# Side-chain replacements in an antibody Fv against a DUF6471 domain-containing protein

The target was a DUF6471 domain-containing protein from Phyllobacteriaceae.

Target sequence: MATRKDNPVNVEYETRAKNLLKGELKRKGVTYAQLAEKLAAMDIHETERNLNNKISRGGFSAAFLLQCLNAIGSENLHLR

Starting Fv, numbered sequentially along each chain: VH: DVQLQESGPGLVKPSQSLSLTCTVTGYSITSVLLQNWIRQFPGNELEWMGYIFFSGRTSYNPSLKSRISITRDTSKNQFFLQLNPVTTEDTATYYCARLNLEDLGFDYWGQGTLVTVSA VL: DIKMTQSPSLMSASPGEKVTMTCSASSSILSSYWYQQKPRSSPKPWIYLTSNLASGVPARFSGSGSGTSYSLTISSMEAEDAATYYCQQTKSSPKTFGAGTKLEIK

In silico complex, binder last:
């Protein structure tokens, strides 16, 4: 029996979350270095390397997603 | 027209409380922006004091953390500084300033208000 | 706290001269921010994200740097550029400013 992290459906949704956030970063023209600086202005301290790792896995929390969207000025998120 | 304007008493006695108001026009303080207090001492040194975020979350300079409070009234589009207790070393020009997350700089500043702390 | 050290504290330049002032951070930052202040006025945003000019800033200004070392350059000094310039960082809490470089016209 697969754990929650080993479930193929969980991996699928992690990939969707990754692509959704990376897509929004690309649409706003924000690099990981710039995202780190925007988050730091909000007292959220992440290195560019850690951001890359966390975003690439797609297993980030909803709170982290909201922090990133706020930092880049995204007010709407389209799931389809 | 974005404008921030400071108001409050220009003279405060040592050991009392300093209270200032920033009145904001041209945007809502509930927007995704940081509303800051910054002061400039007589020697021209600038010190960031803290901010209040659109959510009401605050962040303070550790040098002031036991003495500073930043609050807001969203219905009046105002945010406030309280510094208690004050000493003569708190004599400075106090600015409210906005930091936006696109430019990451303080893009609008009030005109400043001089507060003198004197017996 | 990240200390921002500006150099020189005071400088003079004649019209047309190239001016360069520096800002050094006590540890690596992501970008520098610069403000121009004239007497009896509040600071004005001047340069953001190291190299971008704020609205209304003349093209003779430029900013550069990375890591711990940043600079503001005026390619050709004009009388209106006489002011005090402050650098600032926002990577680390508390946000901190340099002590300023006062630039005078000669």
């Amino acid at each position: 029996m697969a754990t929650r992290k080993d479930n193929p459906v969980n991996v699928e949704y992690e990939t969707r979350a990754k692509n959704l956030l990376k897509g929004e970063l690309k649409r706003k023209g924000v690099t990981y270095a710039q995202l780190a600086e925007k988050l730091a202005a909000m007292d959220i301290h992440e290195t560019e390397r850690n951001l890359n790792n966390k975003i690439s896995r797609g297993g980030f929390s909803a709170a982290f997603l909201l922090q990133c969207l706020n930092a880049i000025g995204s007010e709407n998120l389209h799931l389809r | 027209d974005v404008q921030l304007q400071e108001s409050g008493p220009g003279l405060v006695k040592p050991s009392q409380s300093l209270s200032l108001t920033c009145t904001v026009t041209g945007y809502s303080i509930t927007s995704v922006l940081l509303q800051n207090w910054i002061r400039q001492f007589p020697g021209n040194e600038l010190e960031w004091m803290g901010y209040i975020f659109f959510s009401g979350r605050t962040s303070y300079n550790p040098s002031l953390k036991s003495r500073i409070s930043i609050t807001r009234d969203t219905s009046k589009n105002q945010f406030f500084l309280q510094l208690n207790p004050v000493t003569t070393e708190d004599t400075a020009t106090y600015y409210c300033a906005r930091l936006n997350l696109e430019d990451l700089g303080f893009d609008y500043w009030g005109q400043g208000t001089l507060v003198t702390v004197s017996a | 706290d990240i200390k921002m050290t500006q150099s020189p504290s005071l400088m003079s330049a004649s019209p047309g001269e190239k001016v360069t002032m520096t800002c050094s951070a006590s540890s690596s930052i992501l970008s520098s921010y610069w403000y121009q202040q004239k007497p009896r006025s509040s600071p004005k945003p001047w340069i953001y994200l190291t190299s971008n000019l704020a609205s209304g800033v003349p093209a003779r200004f430029s900013g550069s740097g990375s890591g711990t070392s940043y600079s503001l350059t005026i390619s050709s000094m004009e009388a209106e550029d006489a002011a005090t310039y402050y650098c600032q960082q926002t990577k680390s809490s508390p946000k901190t400013f340099g002590a300023g470089t006062k630039l005078e016209i000669k």

Every structure and binding effect described here is a computational prediction, not a measurement.

## Heavy Leu34 to Ile and heavy Tyr51 to Leu

The first variant combined heavy Leu34 to Ile with heavy Tyr51 to Leu, and its predicted binding was weaker than that of the starting design. Leu34, in CDR-H1, had only grazed target Ala41. Tyr51, in CDR-H2, had lain against target Asp43 and hydrogen-bonded to both that residue and the backbone of Met42.

The variant could not be placed reliably on the target, so its contacts are unknown. A leucine side chain cannot hydrogen-bond, which makes the loss of the tyrosine a plausible cause, but the two replacements were not separated. The starting design remained the parent sequence, the best so far and the basis for the next variant.

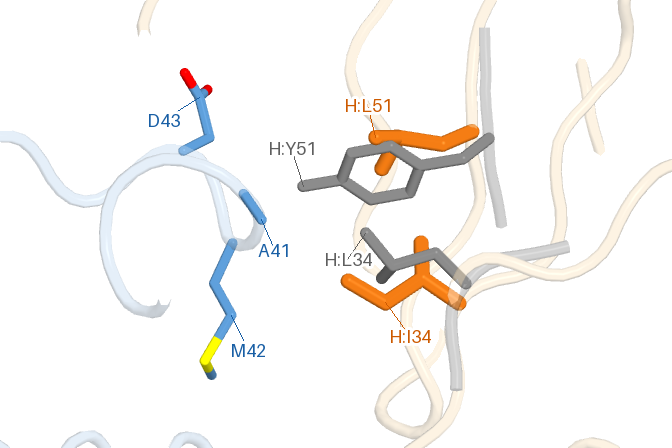
Heavy Tyr51 to Leu and Leu34 to Ile near target Ala41, Met42 and Asp43, with old side chains in gray, new ones in orange and target residues in blue. Each close-up shows one of several predicted models, with close polar atoms joined by dashes; the text goes by what most predictions agree on, which may be fewer bonds.

## Heavy Tyr51 to Ala and heavy Ser59 to Arg

Introducing heavy Tyr51 to Ala together with heavy Ser59 to Arg decreased the predicted affinity. Both original CDR-H2 residues had hydrogen-bonded to target Asp43, and again the model gave no trustworthy arrangement of the complex. Arginine can pair with aspartate in principle, but it is much longer than serine, while alanine offers neither the ring nor the hydroxyl of tyrosine. Either change could have been responsible, and neither was kept.

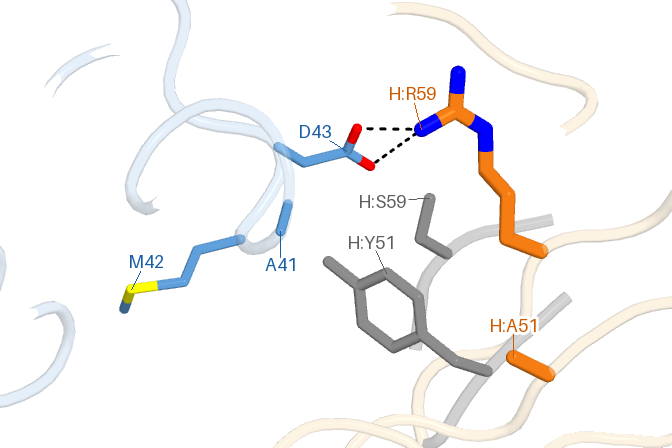
Heavy Tyr51 to Ala and Ser59 to Arg, with target Ala41, Met42 and Asp43.

## Light Leu30 to Phe

For light Leu30 to Phe, the computed affinity was higher than that of the parent sequence. The leucine, in CDR-L1, had rested against target Glu37. Phenylalanine kept that contact and extended it to Ala36 and Ala40 on the same helix. Alanines leave a shallow, nonpolar surface on a helix, and a broad ring probably covered it more fully than leucine could. This variant became the parent sequence.

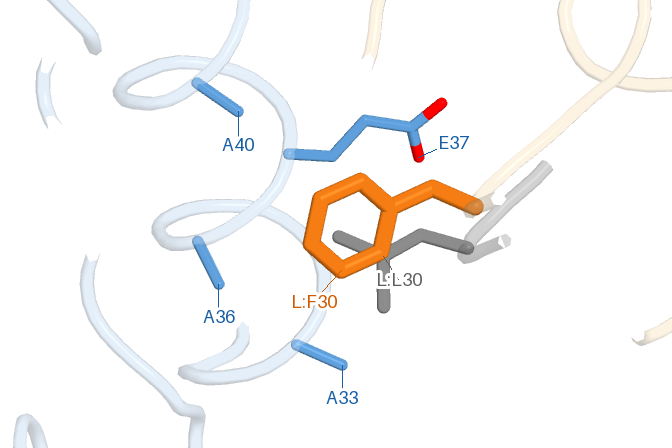
Light Leu30 to Phe, with target Ala33, Ala36, Glu37 and Ala40.

## Heavy Leu101 to Phe

The heavy Leu101 to Phe variant was predicted to bind more strongly than the parent sequence. In CDR-H3, the leucine had contacted target Met42 and Ala71 while its backbone hydrogen-bonded to Lys38. Phenylalanine preserved the backbone bond and the Met42 contact, and exchanged Ala71 for Ala41. Methionine is a good partner for an aromatic ring, so a closer fit over Ala41 and Met42 may explain the gain. The replacement was carried forward alongside light Phe30.

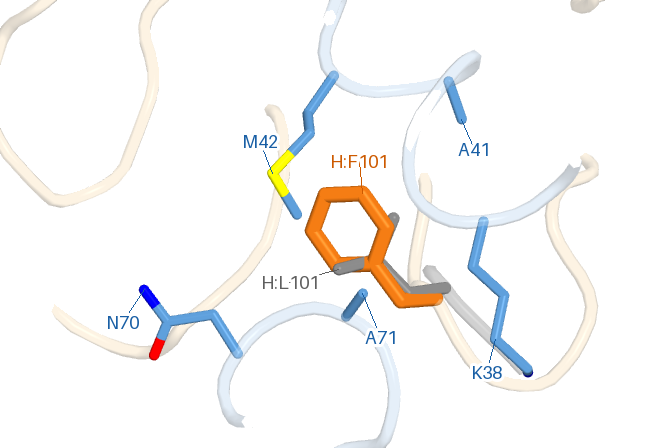
Heavy Leu101 to Phe, with target Lys38, Ala41, Met42, Asn70 and Ala71.

## Heavy Phe54 to Met

Replacing heavy Phe54 with Met left the predicted affinity about the same. The CDR-H2 phenylalanine had leaned on target Asn70, which methionine only brushed, and neighbouring heavy Phe53 lost its contact with Met42. That these losses cost so little suggests that neither contact was decisive. The parent sequence kept Phe54.

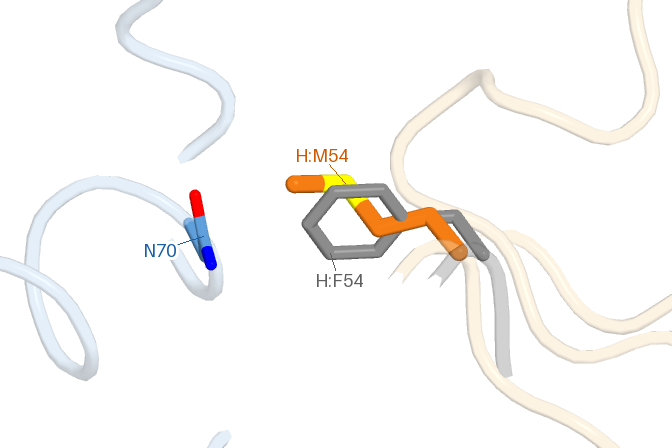
Heavy Phe54 to Met beside target Asn70.

## Light Phe30 to Val

With light Phe30 to Val, modelled affinity was far lower than for the parent sequence. The ring had spanned target Ala36, Glu37 and Ala40, whereas the valine variant had no dependable binding geometry. Valine is nonpolar but short and branched close to the backbone, and it probably could not reach across that surface. Phe30 stayed.

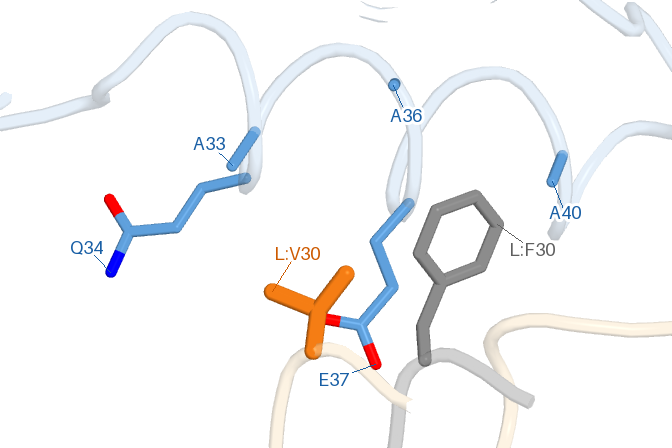
Light Phe30 to Val, with target Ala33, Gln34, Ala36, Glu37 and Ala40.

## Light Phe30 to His

The light Phe30 to His variant was expected to bind much more weakly than the parent sequence. Histidine still met target Glu37, but no longer Ala36 or Ala40, and light Ser93 lost a hydrogen bond to Asp43 elsewhere in the interface. A flat ring was evidently not sufficient: the smaller, more polar imidazole seems a poor match for alanine methyl groups. The replacement was dropped.

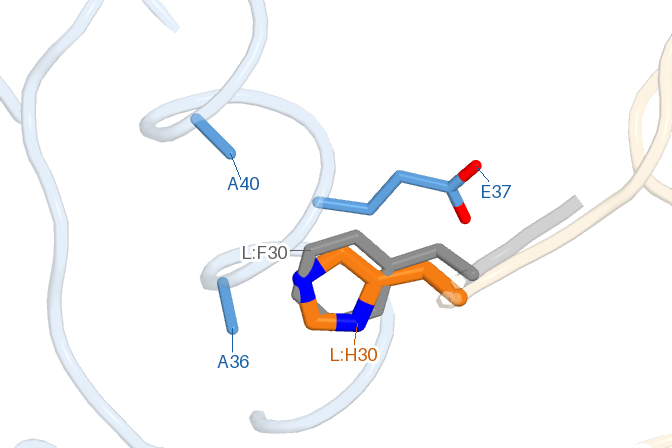
Light Phe30 to His, with target Ala36, Glu37 and Ala40.

## Light Phe30 to Lys

Putting Lys in place of light Phe30 sharply decreased the predicted affinity. Lysine touched target Glu37 but gave up both alanines, and no salt bridge appeared despite the opposite charges. Taken with leucine, valine and histidine, this suggested that the position needed a broad nonpolar surface more than a partner for the glutamate. Phe30 was again retained.

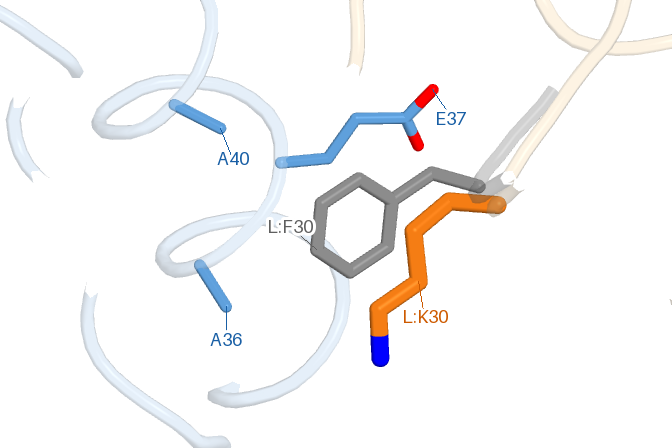
Light Phe30 to Lys, with target Ala36, Glu37 and Ala40.

## Light Thr90 to Leu

For light Thr90 to Leu, computed affinity was similar to that of the parent sequence. Both side chains, in CDR-L3, made only glancing contact with target Ala40 and Ala41. Elsewhere, heavy Tyr51 gained a contact with Met42, the heavy Glu102 backbone hydrogen-bonded to Lys38, and light Lys95 bonded to the Ala40 backbone. These additions brought no clear predicted benefit, so a longer list of contacts need not mean a better design. Thr90 was kept.

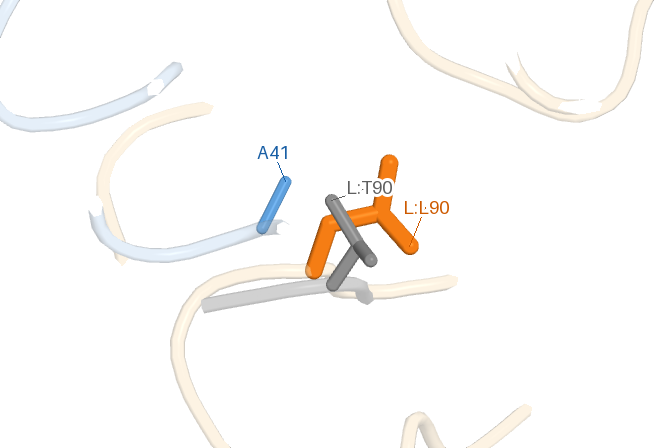
Light Thr90 to Leu near target Ala41.

## Light Ser31 to Leu

The light Ser31 to Leu variant had far weaker predicted binding than the parent sequence. This CDR-L1 serine had hydrogen-bonded to target Glu37, and with leucine the position of the Fv on the target was uncertain. The replacement removed a hydroxyl and brought nonpolar bulk beside a carboxylate, and either could have been costly. Ser31 remained in place.

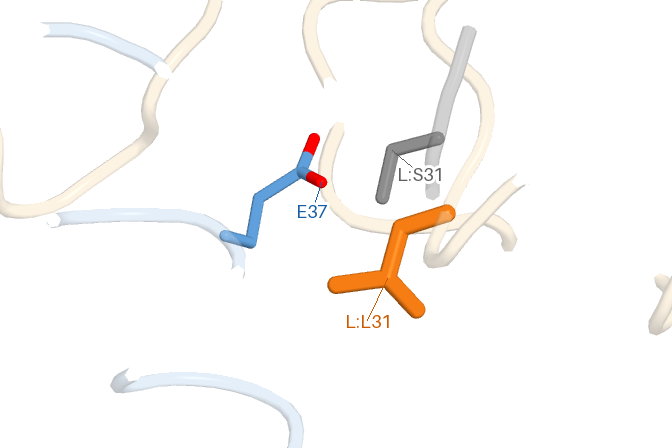
Light Ser31 to Leu beside target Glu37.

## Heavy Ser55 to Phe and light Ser32 to Asn

Introducing heavy Ser55 to Phe with light Ser32 to Asn increased the predicted affinity. Neither position, in CDR-H2 and CDR-L1 respectively, made a consistent contact with the target before or after, so the contacts do not explain the result. An effect on loop shape is conceivable, since both adjoin contacting residues, but the gain cannot be assigned to either replacement. Both entered the parent sequence.

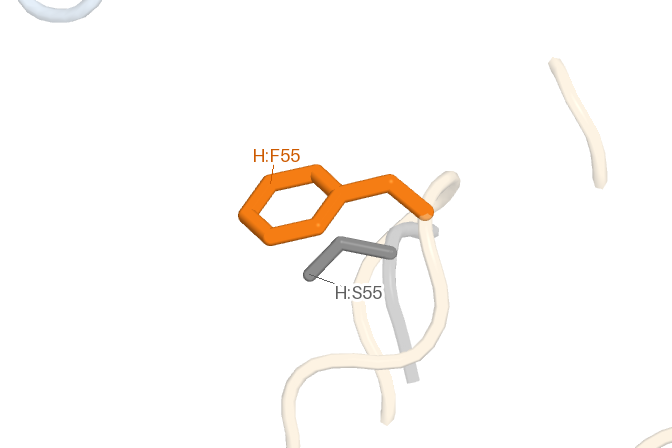
Heavy Ser55 to Phe, with no target residue close enough to be drawn.

## Heavy Val32 to Leu

With heavy Val32 to Leu, modelled affinity was lower than for the parent sequence. The CDR-H1 valine had sat against target Asn70; leucine did so too and also reached Gly73. The added contact does not account for the decline, although the longer side chain may have fitted less comfortably. Val32 was retained.

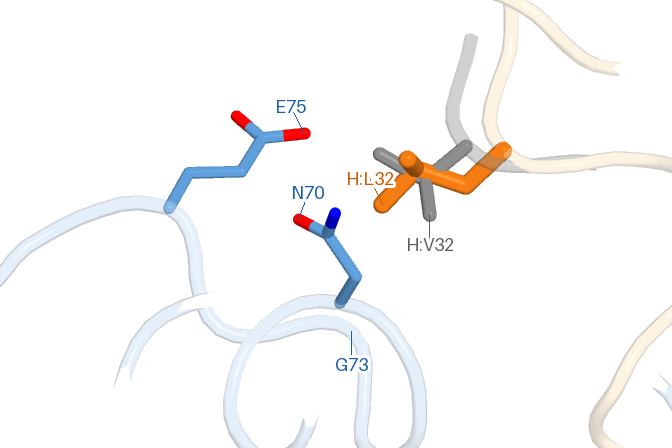
Heavy Val32 to Leu, with target Asn70, Gly73 and Glu75.

## Light Lys91 to Ser

The light Lys91 to Ser variant was predicted to bind more weakly than the parent sequence. Lysine and serine alike only skimmed target Ala40 and His45 from CDR-L3, so direct contacts offer no explanation. The positive charge may have helped at a distance, given the acidic residues at this site. The parent sequence kept Lys91.

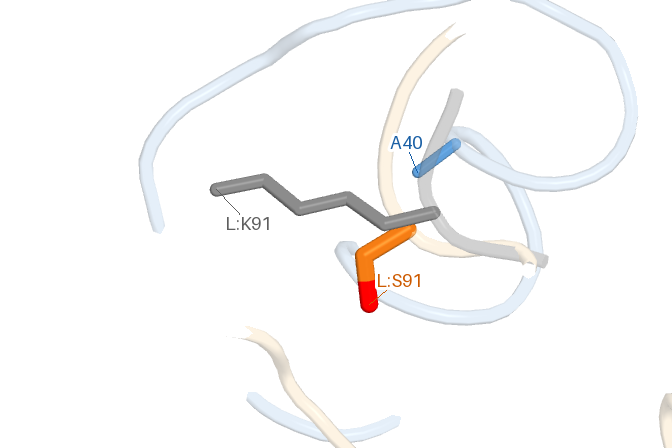
Light Lys91 to Ser near target Ala40.

## Heavy Glu102 to Asp

Changing heavy Glu102 to Asp left the predicted affinity essentially unchanged. In the parent sequence, this CDR-H3 residue had only a marginal contact with target Lys38, and aspartate behaved likewise. With the charge preserved, one methylene less apparently mattered little. Glu102 stayed.

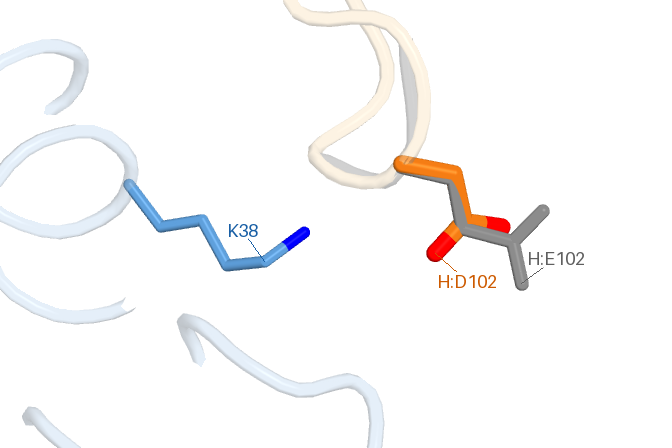
Heavy Glu102 to Asp near target Lys38.

## Light Ser93 to His

For light Ser93 to His, computed affinity was far lower than that of the parent sequence. The CDR-L3 serine had hydrogen-bonded to target Asp43 through both backbone and side chain. Histidine merely lay against the aspartate, and heavy Tyr51 and Ser59 lost their hydrogen bonds to it as well. The larger side chain probably disrupted a network that both chains had formed around Asp43. It was not carried forward.

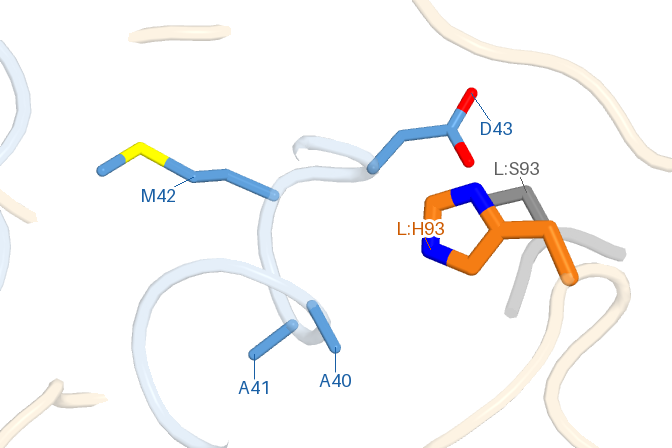
Light Ser93 to His, with target Ala40, Ala41, Met42 and Asp43.

## The final design

The best design carried light Leu30 to Phe, light Ser32 to Asn, heavy Ser55 to Phe and heavy Leu101 to Phe. Its predicted binding was far better than that of the starting design, and its interface was modelled with moderate confidence.

Final sequence: VH: DVQLQESGPGLVKPSQSLSLTCTVTGYSITSVLLQNWIRQFPGNELEWMGYIFFFGRTSYNPSLKSRISITRDTSKNQFFLQLNPVTTEDTATYYCARLNFEDLGFDYWGQGTLVTVSA VL: DIKMTQSPSLMSASPGEKVTMTCSASSSIFSNYWYQQKPRSSPKPWIYLTSNLASGVPARFSGSGSGTSYSLTISSMEAEDAATYYCQQTKSSPKTFGAGTKLEIK

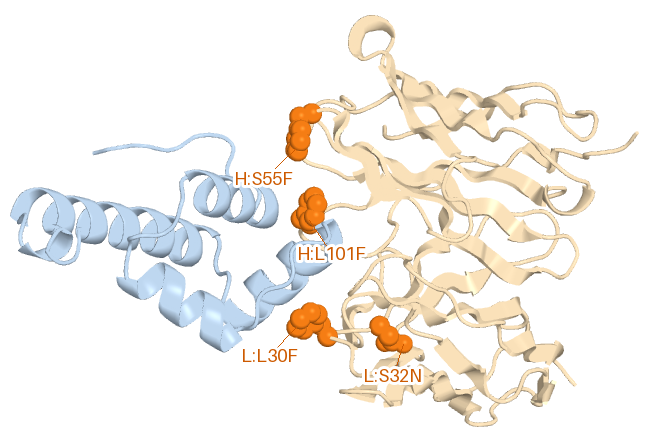
The final complex, with the target in pale blue, the binder in pale orange and side chains that differ from the start as orange spheres.

## What the predictions favor against this target

The predictions favored broad nonpolar rings against the helical surface: light Phe30 over target Ala36, Glu37 and Ala40, and heavy Phe101 over Ala41 and Met42. Heavy Leu104 lay along Glu37 and Lys38, heavy Phe53 met Met42, and heavy Val32 and Phe54 contacted Asn70.

The acidic residues were best served by the existing hydroxyl groups. Light Ser31 and Tyr33 hydrogen-bonded to target Glu37, while light Ser93, heavy Tyr51 and heavy Ser59 converged on Asp43 in the adjoining loop. Further hydrogen bonds joined the heavy Phe101 backbone to Lys38, light Lys95 to the Ala41 backbone, and heavy Tyr51 to the Met42 backbone. Heavy Phe55 and light Asn32 were favored as a pair, for reasons that remained unclear.

The predictions argued against short, polar or charged side chains at light 30, and most strongly too against bulkier substitutes for light Ser31 and Ser93. They also disfavored lengthening heavy Val32, exchanging light Lys91 for serine, and both paired changes that removed heavy Tyr51. Overall, they favored covering the target's alanines and methionine with aromatic surface while preserving the hydrogen bonds to Glu37 and Asp43.